# Antibody substitutions at the surface of a (p)ppGpp synthase/HD superfamily hydrolase

The surface covered by this antibody Fv centres on an acidic stretch of helix and the loop that follows it. Neighbouring loops add polar and basic side chains and exposed backbone, and nearby helices contribute tyrosines. The target is a (p)ppGpp synthase/HD superfamily hydrolase from Hyphomicrobiales.

Target sequence: MTMLRDAITMAALAHDGQTDKIGAPYIFHPLRVASTFSDEMLQVIAVLHDVVEDTDTALSDIDARFPQAVVNAVEALTRRSEESYKKFIDRVALNPNARLVKIADIRDNLRPGRTPSSAV

Starting Fv: VH: QVQLQESGPGLVKPSETLSLTCAVSGHSISEDYKYGWIRQPPGRGLEWIGSIRSRGSISTNPSLKSRATISVDTSKNQFSLKLNSVTAADTAVYYCARLDHTTKLFAYWGQGTLVTVSS VL: DIQLTQSPSFLSASVGDRVTIICRASQGAGSNAAWYQQKPGKAPKLLIYATSNLVSGVPSRFSGSGSGTEFTLTISSLQPEDFATYYCQQRRGALFTFGQGTKVEIK

Predicted structure:
């Protein structure tokens, strides 16, 4: 629980002021994704999966606080420069933890009231 | 190359809604880049309005959050700004822009469009 | 709620001069700075990111430095094409903030 608490604290601070497309606090999205897992490692990765993508959080900030498996999965879930979306998804699929989190992420993005543009 | 082009009315009456669209070419907006709107009053500095990632979060300048709405239309390969209840202070050149993934900063800009709020 | 203040707001210099522009942030924890150049009638152009990294294609006479609350853009030998307004910019979390700008005029 200490690891999950630290992840939730980091994500809540990082996503402060961000919203989803219906105006709800953005932090609810990673929390919903995390809630689909019972495994703490997957919950931590899910909570953190957008902090590098959507905020000024660096991978080094995560590396300072979390195990390498978390760092590797969040890195895999972060788009690279010059990387097509298809190449990105193919790369995510190579990390078992990132793959599971990405599937749950896509499901949450397809909830009623979300745009279908996130479909894979 | 990515190209961004603003479009919309150049004149808006006070108290009405300013509506702008940015057409994205050179890639599909479903590539999940982050896009934003920045404005510049004549003779003044740059002000970030807000940002959107098509599969993710929306961020808005706290000073404009009550009035500004940013949205994406993937079928038209466009993103948009609506700014409600405009006044003369909203007269500006409006730019749309896209982040670069490496720098995490706006590196690709439209040419800008002047919107005048008549008073 | 970050504010960026640039100094000077205006400067006039000769070709070949060394020009220094300072950007001060109201808060400093763990910050980086970026610098944009804007010529009249044109969109801003990103010059420097992460305080000191030049964007590809930017001339080496441009350099950036700083930490904490103070950041500096330096043009080591001013050229006629460097007539422009320069903006510092910071990103904090999801927010983007620009300085008020420094107009550089070449004699």
């Amino acid at each position: 629980m200490t690891m999950l608490r630290d992840a939730i604290t980091m994500a809540a601070l990082a996503h402060d002021g961000q919203t989803d497309k219906i105006g709800a606090p953005y932090i609810f999205h990673p929390l919903r994704v995390a809630s689909t897992f019972s495994d703490e490692m997957l919950q931590v990765i899910a909570v953190l999966h957008d902090v590098v993508e959507d905020t000024d959080t660096a991978l080094s900030d995560i590396d300072a606080r979390f195990p390498q498996a978390v760092v590797n999965a969040v890195e895999a879930l972060t788009r690279r420069s010059e990387e097509s979306y298809k190449k990105f998804i193919d790369r995510v699929a190579l990390n078992p933890n990132a793959r599971l989190v990405k599937i749950a992420d896509i499901r949450d993005n397809l909830r009623p009231g979300r745009t279908p543009s996130s479909a894979v | 190359q990515v190209q961004l082009q603003e479009s919309g009315p150049g004149l808006v009456k006070p108290s009405e809604t300013l509506s702008l669209t940015c057409a994205v070419s050179g890639h599909s907006i479903s590539e999940d880049y982050k896009y934003g709107w920045i404005r510049q009053p004549p003779g003044r500095g740059l002000e970030w309005i807000g940002s959107i990632r098509s599969r993710g979060s929306i961020s808005t300048n706290p000073s404009l959050k009550s009035r500004a709405t940013i949205s994406v239309d993937t079928s038209k390969n466009q993103f948009s700004l609506k700014l409600n209840s405009v006044t003369a202070a909203d007269t500006a050149v409006y730019y749309c822009a896209r982040l670069d993934h490496t720098t995490k900063l706006f590196a690709y800009w439209g040419q800008g469009t002047l919107v005048t709020v008549s008073s | 709620d970050i504010q960026l203040t640039q100094s000077p707001s205006f400067l006039s210099a000769s070709v070949g001069d060394r020009v220094t522009i300072i950007c001060r942030a109201s808060q400093g924890a763990g910050s980086n700075a970026a610098w944009y150049q804007q010529k009249p009638g044109k969109a801003p152009k990103l010059l420097i990111y992460a305080t000191s990294n030049l964007v590809s294609g930017v001339p080496s006479r441009f350099s950036g430095s700083g930490s904490g609350t103070e950041f500096t853009l330096t043009i080591s030998s001013l050229q006629p094409e460097d007539f422009a307004t320069y903006y510092c910019q910071q990103r904090r979390g999801a927010l983007f903030t620009f300085g008020q700008g420094t107009k550089v005029e070449i004699k």

Residues are numbered sequentially along each chain, with no antibody numbering scheme. All structures and changes in binding here come from computation, not measurement. Each candidate is built on the current lead, initially the starting Fv, and compared with it.

## Heavy-chain R53Y

Heavy-chain R53, in CDR-H2, forms salt bridges with target D50 and D54 and rests against E53. With R53Y, the binder is predicted to be looser than the current lead, which stays.

Tyrosine touches target D54 but cannot replace the salt bridges, and heavy-chain D32 now sits near the like-charged target E53. The acidic helix probably needs the positive charge.

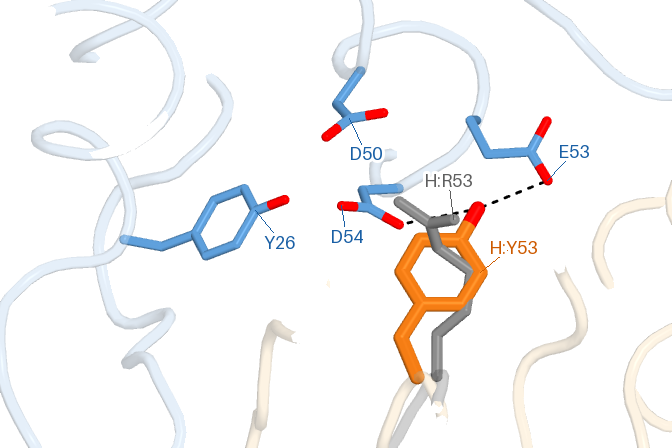
Heavy-chain R53Y near target Y26, D50, E53 and D54, with the old side chain gray, the new one orange and target residues blue. Only one of the repeated predictions is pictured each time, with dashes for its possible hydrogen bonds; the text counts only contacts that most of the models share.

## Heavy-chain R53W, S54R and G56I

In CDR-H2, R53 pairs with target D50 and D54, the S54 backbone hydrogen-bonds to target K21, and G56 grazes target Y26. Upon R53W, S54R and G56I, the complex is predicted to form far less readily, and the candidate is dropped.

Tryptophan lies against target D54, the new arginine takes over both salt bridges, and isoleucine makes a backbone bond with target K21. Moving the charge one position along apparently does not compensate, though either bulky neighbour could be responsible.

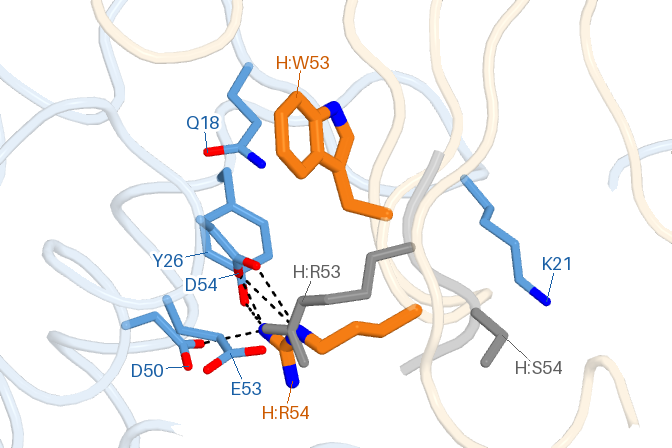
Heavy-chain R53W and S54R with target K21, Y26, D50 and D54.

## Heavy-chain T102D

Heavy-chain T102, in CDR-H3, only brushes target S81. T102D is predicted to favor complex formation, and this candidate becomes the current lead.

The aspartate residue settles against target S81, hydrogen-bonding with both its side chain and its backbone. Heavy-chain K34 also switches from target D54 to E53. A carboxylate readily accepts hydrogen bonds from hydroxyls and backbone amides, which probably explains the gain.

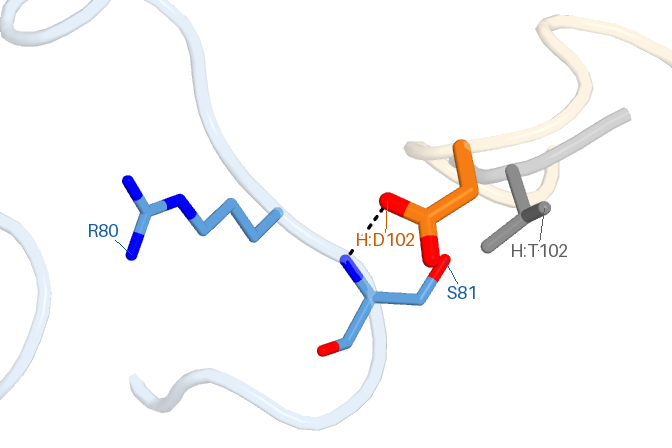
Heavy-chain T102D beside target R80 and S81.

## Heavy-chain S57N

Heavy-chain S57, in CDR-H2, hydrogen-bonds to target Q18 and touches Y26. It would seem that S57N leaves predicted affinity about where it was, so serine stays.

Asparagine keeps those contacts and adds a hydrogen bond to target D54, while heavy-chain E31 loses its packing against target Y85. The new bond may do little more than repay the cost of displacing water.

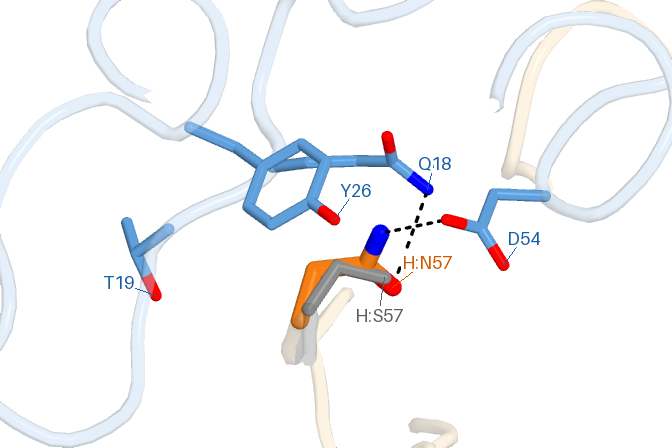
Heavy-chain S57N among target Q18, T19, Y26 and D54.

## Heavy-chain E31D

Heavy-chain E31, in CDR-H1, holds target R79 through a salt bridge and a backbone hydrogen bond, and both touches and hydrogen-bonds to target Y85. With E31D, predicted target engagement is comparable to that of the current lead, which is retained.

The shorter aspartate loses the salt bridge and the bond to target Y85, while heavy-chain Y33 gains a bond to target R79. The lost interactions appear dispensable or easily offset.

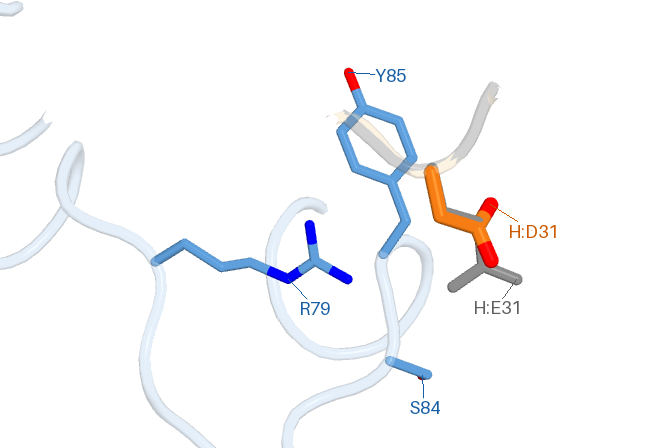
Heavy-chain E31D with target R79, S84 and Y85.

## Heavy-chain E31G and D102N, light-chain R91N

Heavy-chain E31 contacts target R79 and Y85, and heavy-chain D102 bonds to target S81. Light-chain R91, in CDR-L3, bonds to the target D54 backbone and lies along T55 and D56. For E31G, D102N and R91N together, the predicted change in binding is a large decrease, and none is kept.

Glycine retains only its backbone bond to target R79. Heavy-chain N102 touches target S81 without hydrogen bonds, and light-chain N91 scarcely reaches target D56. Losing the bonds to target S81 plausibly contributes, but the effects cannot be separated.

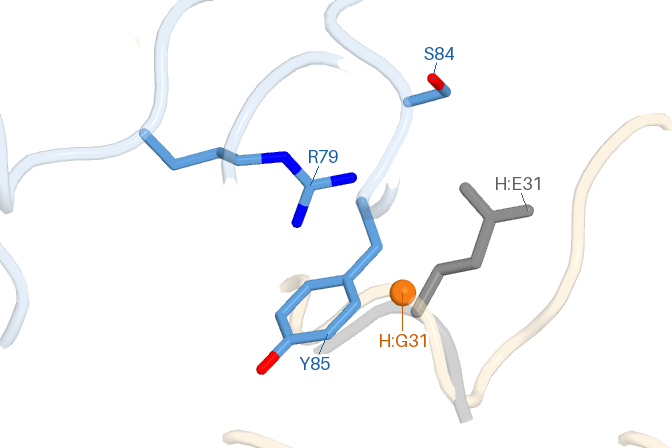
Heavy-chain E31G with target R79, S84 and Y85.

## Heavy-chain E31D, S54T and H101R

This candidate combines E31D, beside target R79 and Y85, with S54T, where the backbone bonds to target K21, and H101R, where the CDR-H3 histidine lies along target R79, R80 and S81. The binder is expected to be on par with the current lead, which stays.

Aspartate again lacks the salt bridge, and threonine preserves the backbone bond. Arginine covers the same loop as histidine but brings its charge near target R79, so packing and repulsion may roughly cancel.

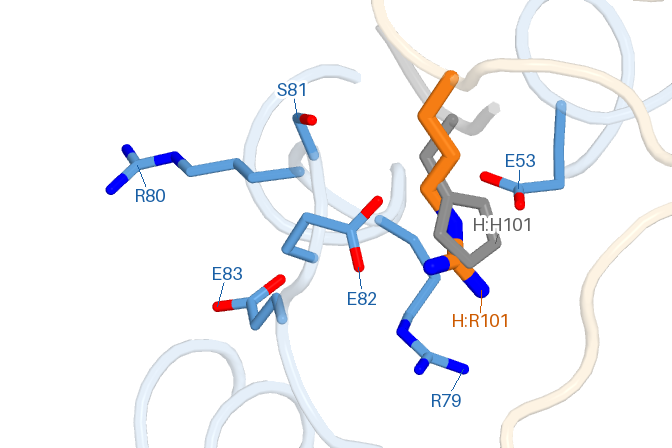
Heavy-chain H101R beside target R79, R80 and S81.

## Heavy-chain E31Q and R53K, light-chain G93N

Heavy-chain E31 pairs with target R79, and heavy-chain R53 with target D50 and D54. Light-chain G93, in CDR-L3, uses its backbone to bond with target D56. Upon E31Q, R53K and G93N, the modelled complex forms far less readily, and the candidate is set aside.

Lysine keeps both salt bridges, glutamine loses the one to target R79, and asparagine loses the backbone-to-backbone bond with target D56. Heavy-chain K34 also releases target E53. Preserving charge at heavy-chain 53 seems insufficient to offset these changes.

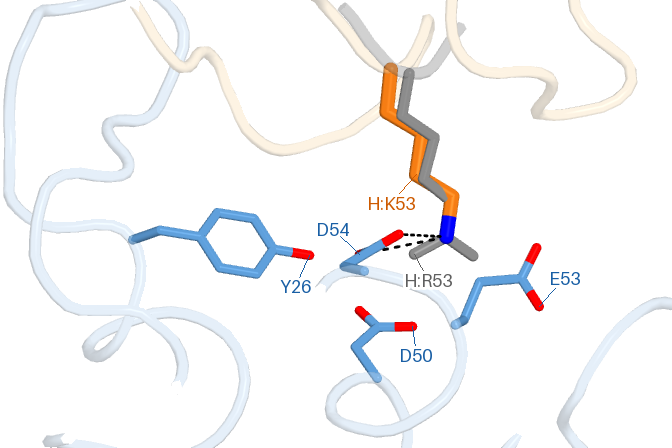
Heavy-chain R53K with target Y26, D50, E53 and D54.

## Heavy-chain K104V

Heavy-chain K104, in CDR-H3, hydrogen-bonds to the backbone of target V52, T55 and T57. K104V is predicted to disfavor complex formation strongly, so lysine stays.

Valine makes no lasting contact, and light-chain R91 loses its bond to target D54. The lysine probably caps exposed carbonyls at the end of the acidic helix, which a short nonpolar side chain cannot do.

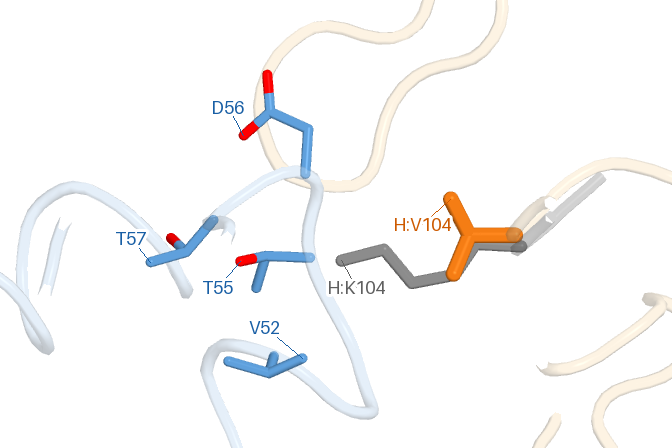
Heavy-chain K104V with target V52, T55, D56 and T57.

## Heavy-chain R55Y, light-chain A29G and R91L

Heavy-chain R55, in CDR-H2, leans on target Y85. Light-chain A29, in CDR-L1, has no stable contact, while light-chain R91 engages target D54, T55 and D56. It would seem that R55Y, A29G and R91L leave predicted affinity higher, and all three join T102D in the current lead.

Tyrosine rests on target P116, leucine touches target D56, and glycine stays out of contact. Heavy-chain R53 gains hydrogen bonds to target K21 and Y26. Aromatic packing against proline and a better seated arginine may both help, but no single substitution can be credited.

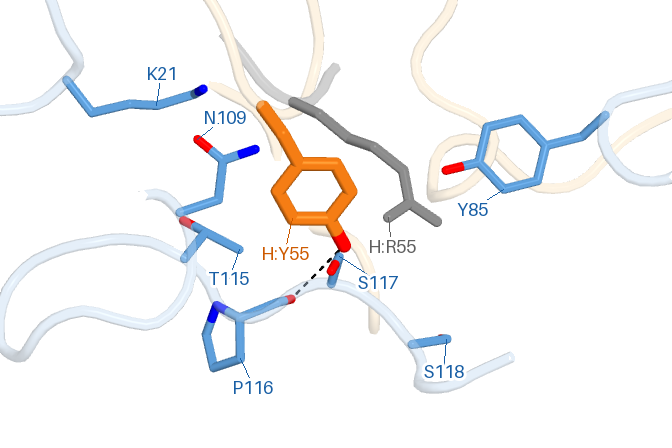
Heavy-chain R55Y with target K21, Y85, N109 and P116.

## Heavy-chain R53D

Heavy-chain R53 now contacts target K21, Y26 and E53 as well as bridging D50 and D54. With R53D, predicted target engagement is reduced relative to the current lead, so arginine stays.

Aspartate finds no steady partner, the Fv shifts, and neighbouring CDR-H2 residues lose contacts with target Q18, K21 and P116. Repulsion from the acidic helix is the likely cause.

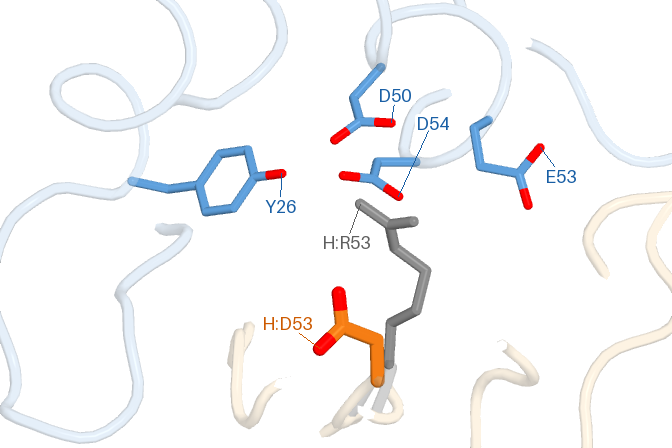
Heavy-chain R53D with target Y26, D50, E53 and D54.

## Heavy-chain R53D and S59F, light-chain G93S

Here R53D, at the salt bridges to target D50 and D54, comes with S59F, where the CDR-H2 serine hydrogen-bonds to target Q18, and G93S, where the light-chain backbone bonds to target D56. The computed change in binding is a large decrease, and the lead is unchanged.

Aspartate is again unpaired. Phenylalanine lies against target H15, G17 and Q18 without a hydrogen bond, and heavy-chain S57 also lets go of target Q18. Light-chain S93 keeps its backbone bonds, making the heavy-chain substitutions the likelier causes.

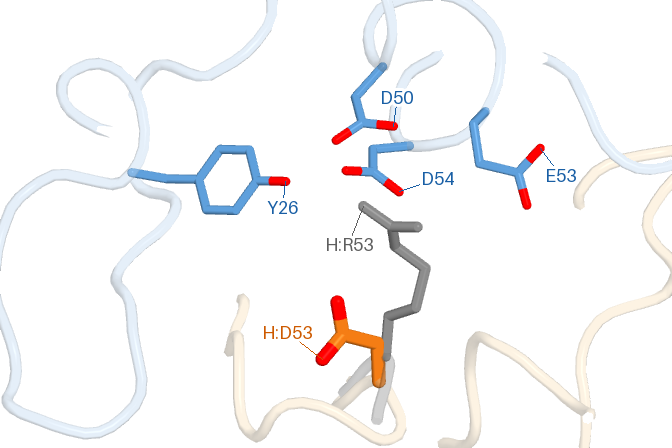
Heavy-chain R53D in this combination, near target Y26, D50, E53 and D54.

## Heavy-chain S59R, D100E and K104R

Heavy-chain S59 bonds to target Q18. In CDR-H3, D100 bonds to target S81 and K104 to the backbone of target V52, T55 and T57. With S59R, D100E and K104R, the binder is predicted to be far looser than the current lead and is discarded.

Heavy-chain R59 bonds to the target D16 backbone instead. Glutamate keeps the bond to target S81 but approaches the like-charged E82, and heavy-chain R104 bonds only to target V52. Arginine's flat, broad tip may fit the lysine site poorly, though any of the three could contribute.

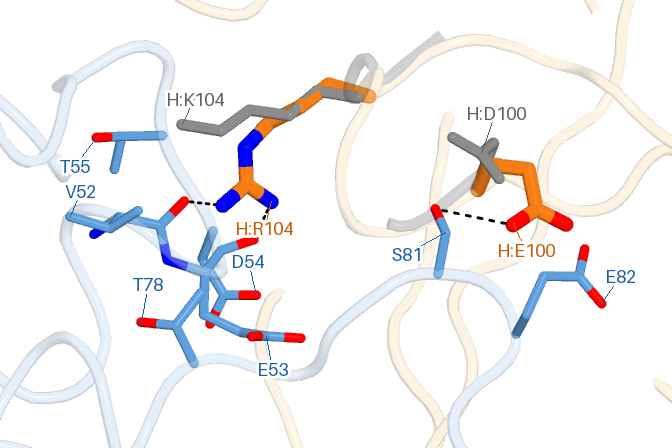
Heavy-chain K104R and D100E with target V52, T55, S81 and E82.

## Heavy-chain E31T, G56S and S59Y

Heavy-chain E31 contacts target R79 and Y85, heavy-chain G56 skims target T19, K21 and Y26, and heavy-chain S59 bonds to target Q18. Upon E31T, G56S and S59Y, the complex is expected to form much less readily, and none is adopted.

Threonine preserves the old contacts, serine touches target Y26, and tyrosine still bonds to target Q18. Nearby, heavy-chain R53 and S57 lose bonds to target Y26 and D54, respectively. These modest changes do not fully explain so large a drop.

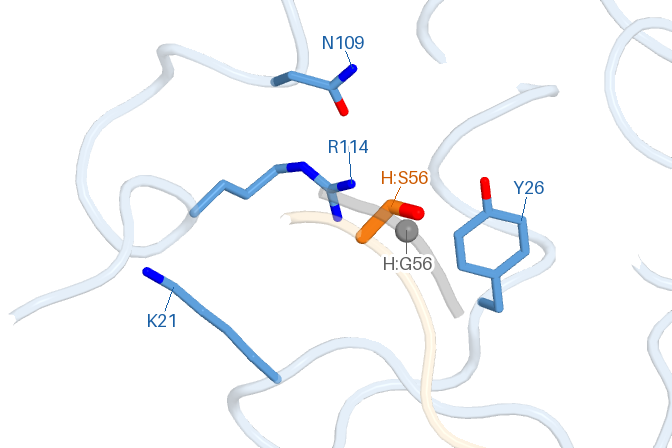
Heavy-chain G56S with target K21, Y26, N109 and R114.

## Heavy-chain I52L, G56M and S59I

Within CDR-H2, I52 rests against target K21, G56 lightly touches the same area, and S59 bonds to target Q18. Together, I52L, G56M and S59I are predicted to disfavor complex formation strongly, so the lead stays.

Leucine loses contact, methionine reaches target N109, and isoleucine touches target G17 and Q18 without a hydrogen bond. Heavy-chain R53 loses its bonds to target K21 and Y26, suggesting that the altered loop sits less well.

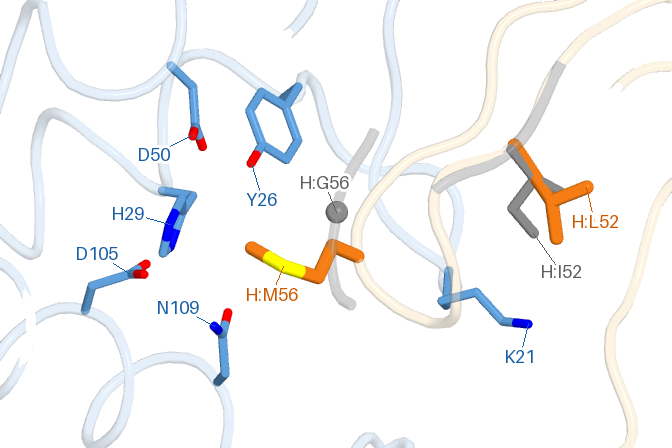
Heavy-chain G56M and I52L with target K21, Y26 and N109.

## Heavy-chain D32G and Y55G, light-chain L91R

Heavy-chain D32, in CDR-H1, grazes target R79 and Y85, heavy-chain Y55 rests on target P116, and light-chain L91 touches target D56. It would seem that D32G, Y55G and L91R leave predicted affinity far lower, and the candidate is dropped.

The restored arginine recovers its original contacts, but both glycines make only glancing contact. Heavy-chain R53 and S54 lose their backbone bonds to target K21. Lost packing and greater loop flexibility are plausible causes.

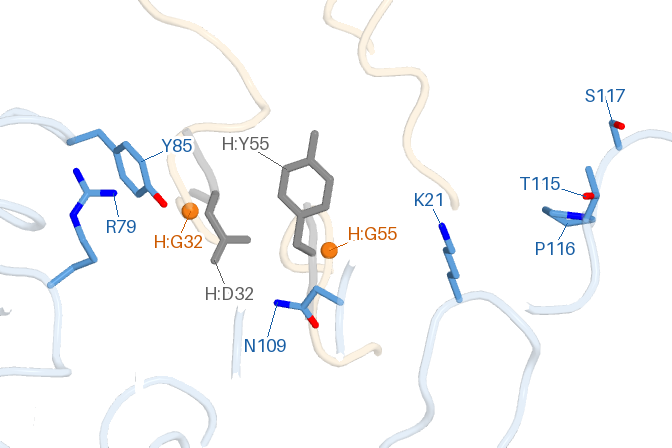
Heavy-chain Y55G and D32G with target R79, Y85, N109 and P116.

## Heavy-chain Y55I

Y55I replaces the heavy-chain ring that lies against target P116. Predicted target engagement is comparable to that of the current lead, and tyrosine is retained.

Isoleucine leans on target N109 instead. Heavy-chain R53 loses its bond to target Y26, while heavy-chain H101 gains one to target E53. The proline contact appears replaceable by other packing nearby.

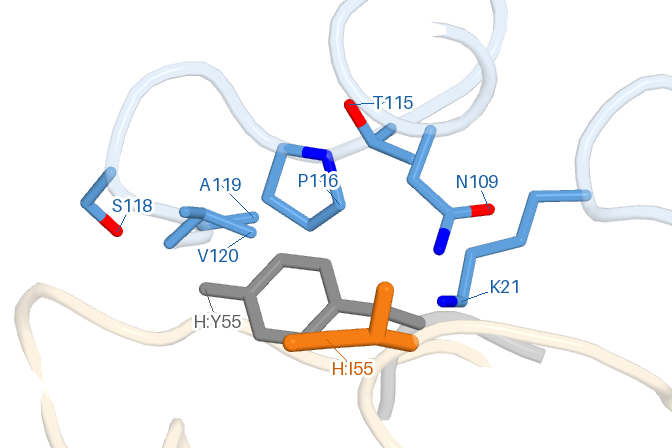
Heavy-chain Y55I with target K21, N109 and P116.

## The final design and what the predictions favor

The best design carries heavy-chain R55Y and T102D with light-chain A29G and R91L. It is predicted to bind far better than the starting Fv, and its interface is modelled with confidence.

Final Fv: VH: QVQLQESGPGLVKPSETLSLTCAVSGHSISEDYKYGWIRQPPGRGLEWIGSIRSYGSISTNPSLKSRATISVDTSKNQFSLKLNSVTAADTAVYYCARLDHDTKLFAYWGQGTLVTVSS VL: DIQLTQSPSFLSASVGDRVTIICRASQGGGSNAAWYQQKPGKAPKLLIYATSNLVSGVPSRFSGSGSGTEFTLTISSLQPEDFATYYCQQLRGALFTFGQGTKVEIK

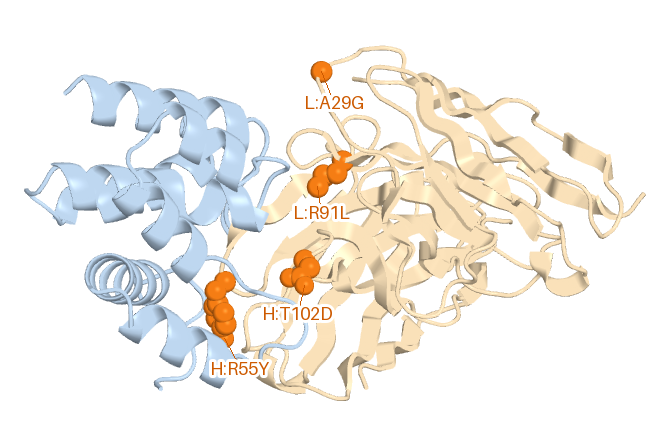
The whole final complex, with the target pale blue, the binder pale orange and side chains that differ from the start as orange spheres.

The predictions favor two well-placed positive charges at the acidic helix: arginine at heavy-chain 53 for target D50 and D54, and lysine at heavy-chain 104 for the backbone of target V52, T55 and T57. They also favor aspartate at heavy-chain 102, hydrogen-bonded to target S81. Single substitutions support all three choices.

Around this core, heavy-chain 55 accepts tyrosine or isoleucine for packing, heavy-chain 57 serine or asparagine, and heavy-chain 31 either acid. Leucine at light-chain 91 is supported only as part of a combination. The backbones of heavy-chain S54 and I58 and light-chain G93 hold target K21, T19 and D56, respectively.

The predictions argue against aromatic or acidic residues at heavy-chain 53 and a short nonpolar one at heavy-chain 104. With less certainty, because the evidence comes from combined substitutions, they favor keeping glycine at heavy-chain 56 and light-chain 93, keeping the small, polar serine at heavy-chain 59, avoiding glycine at heavy-chain 55, and not treating lysine and arginine as interchangeable at the acidic helix.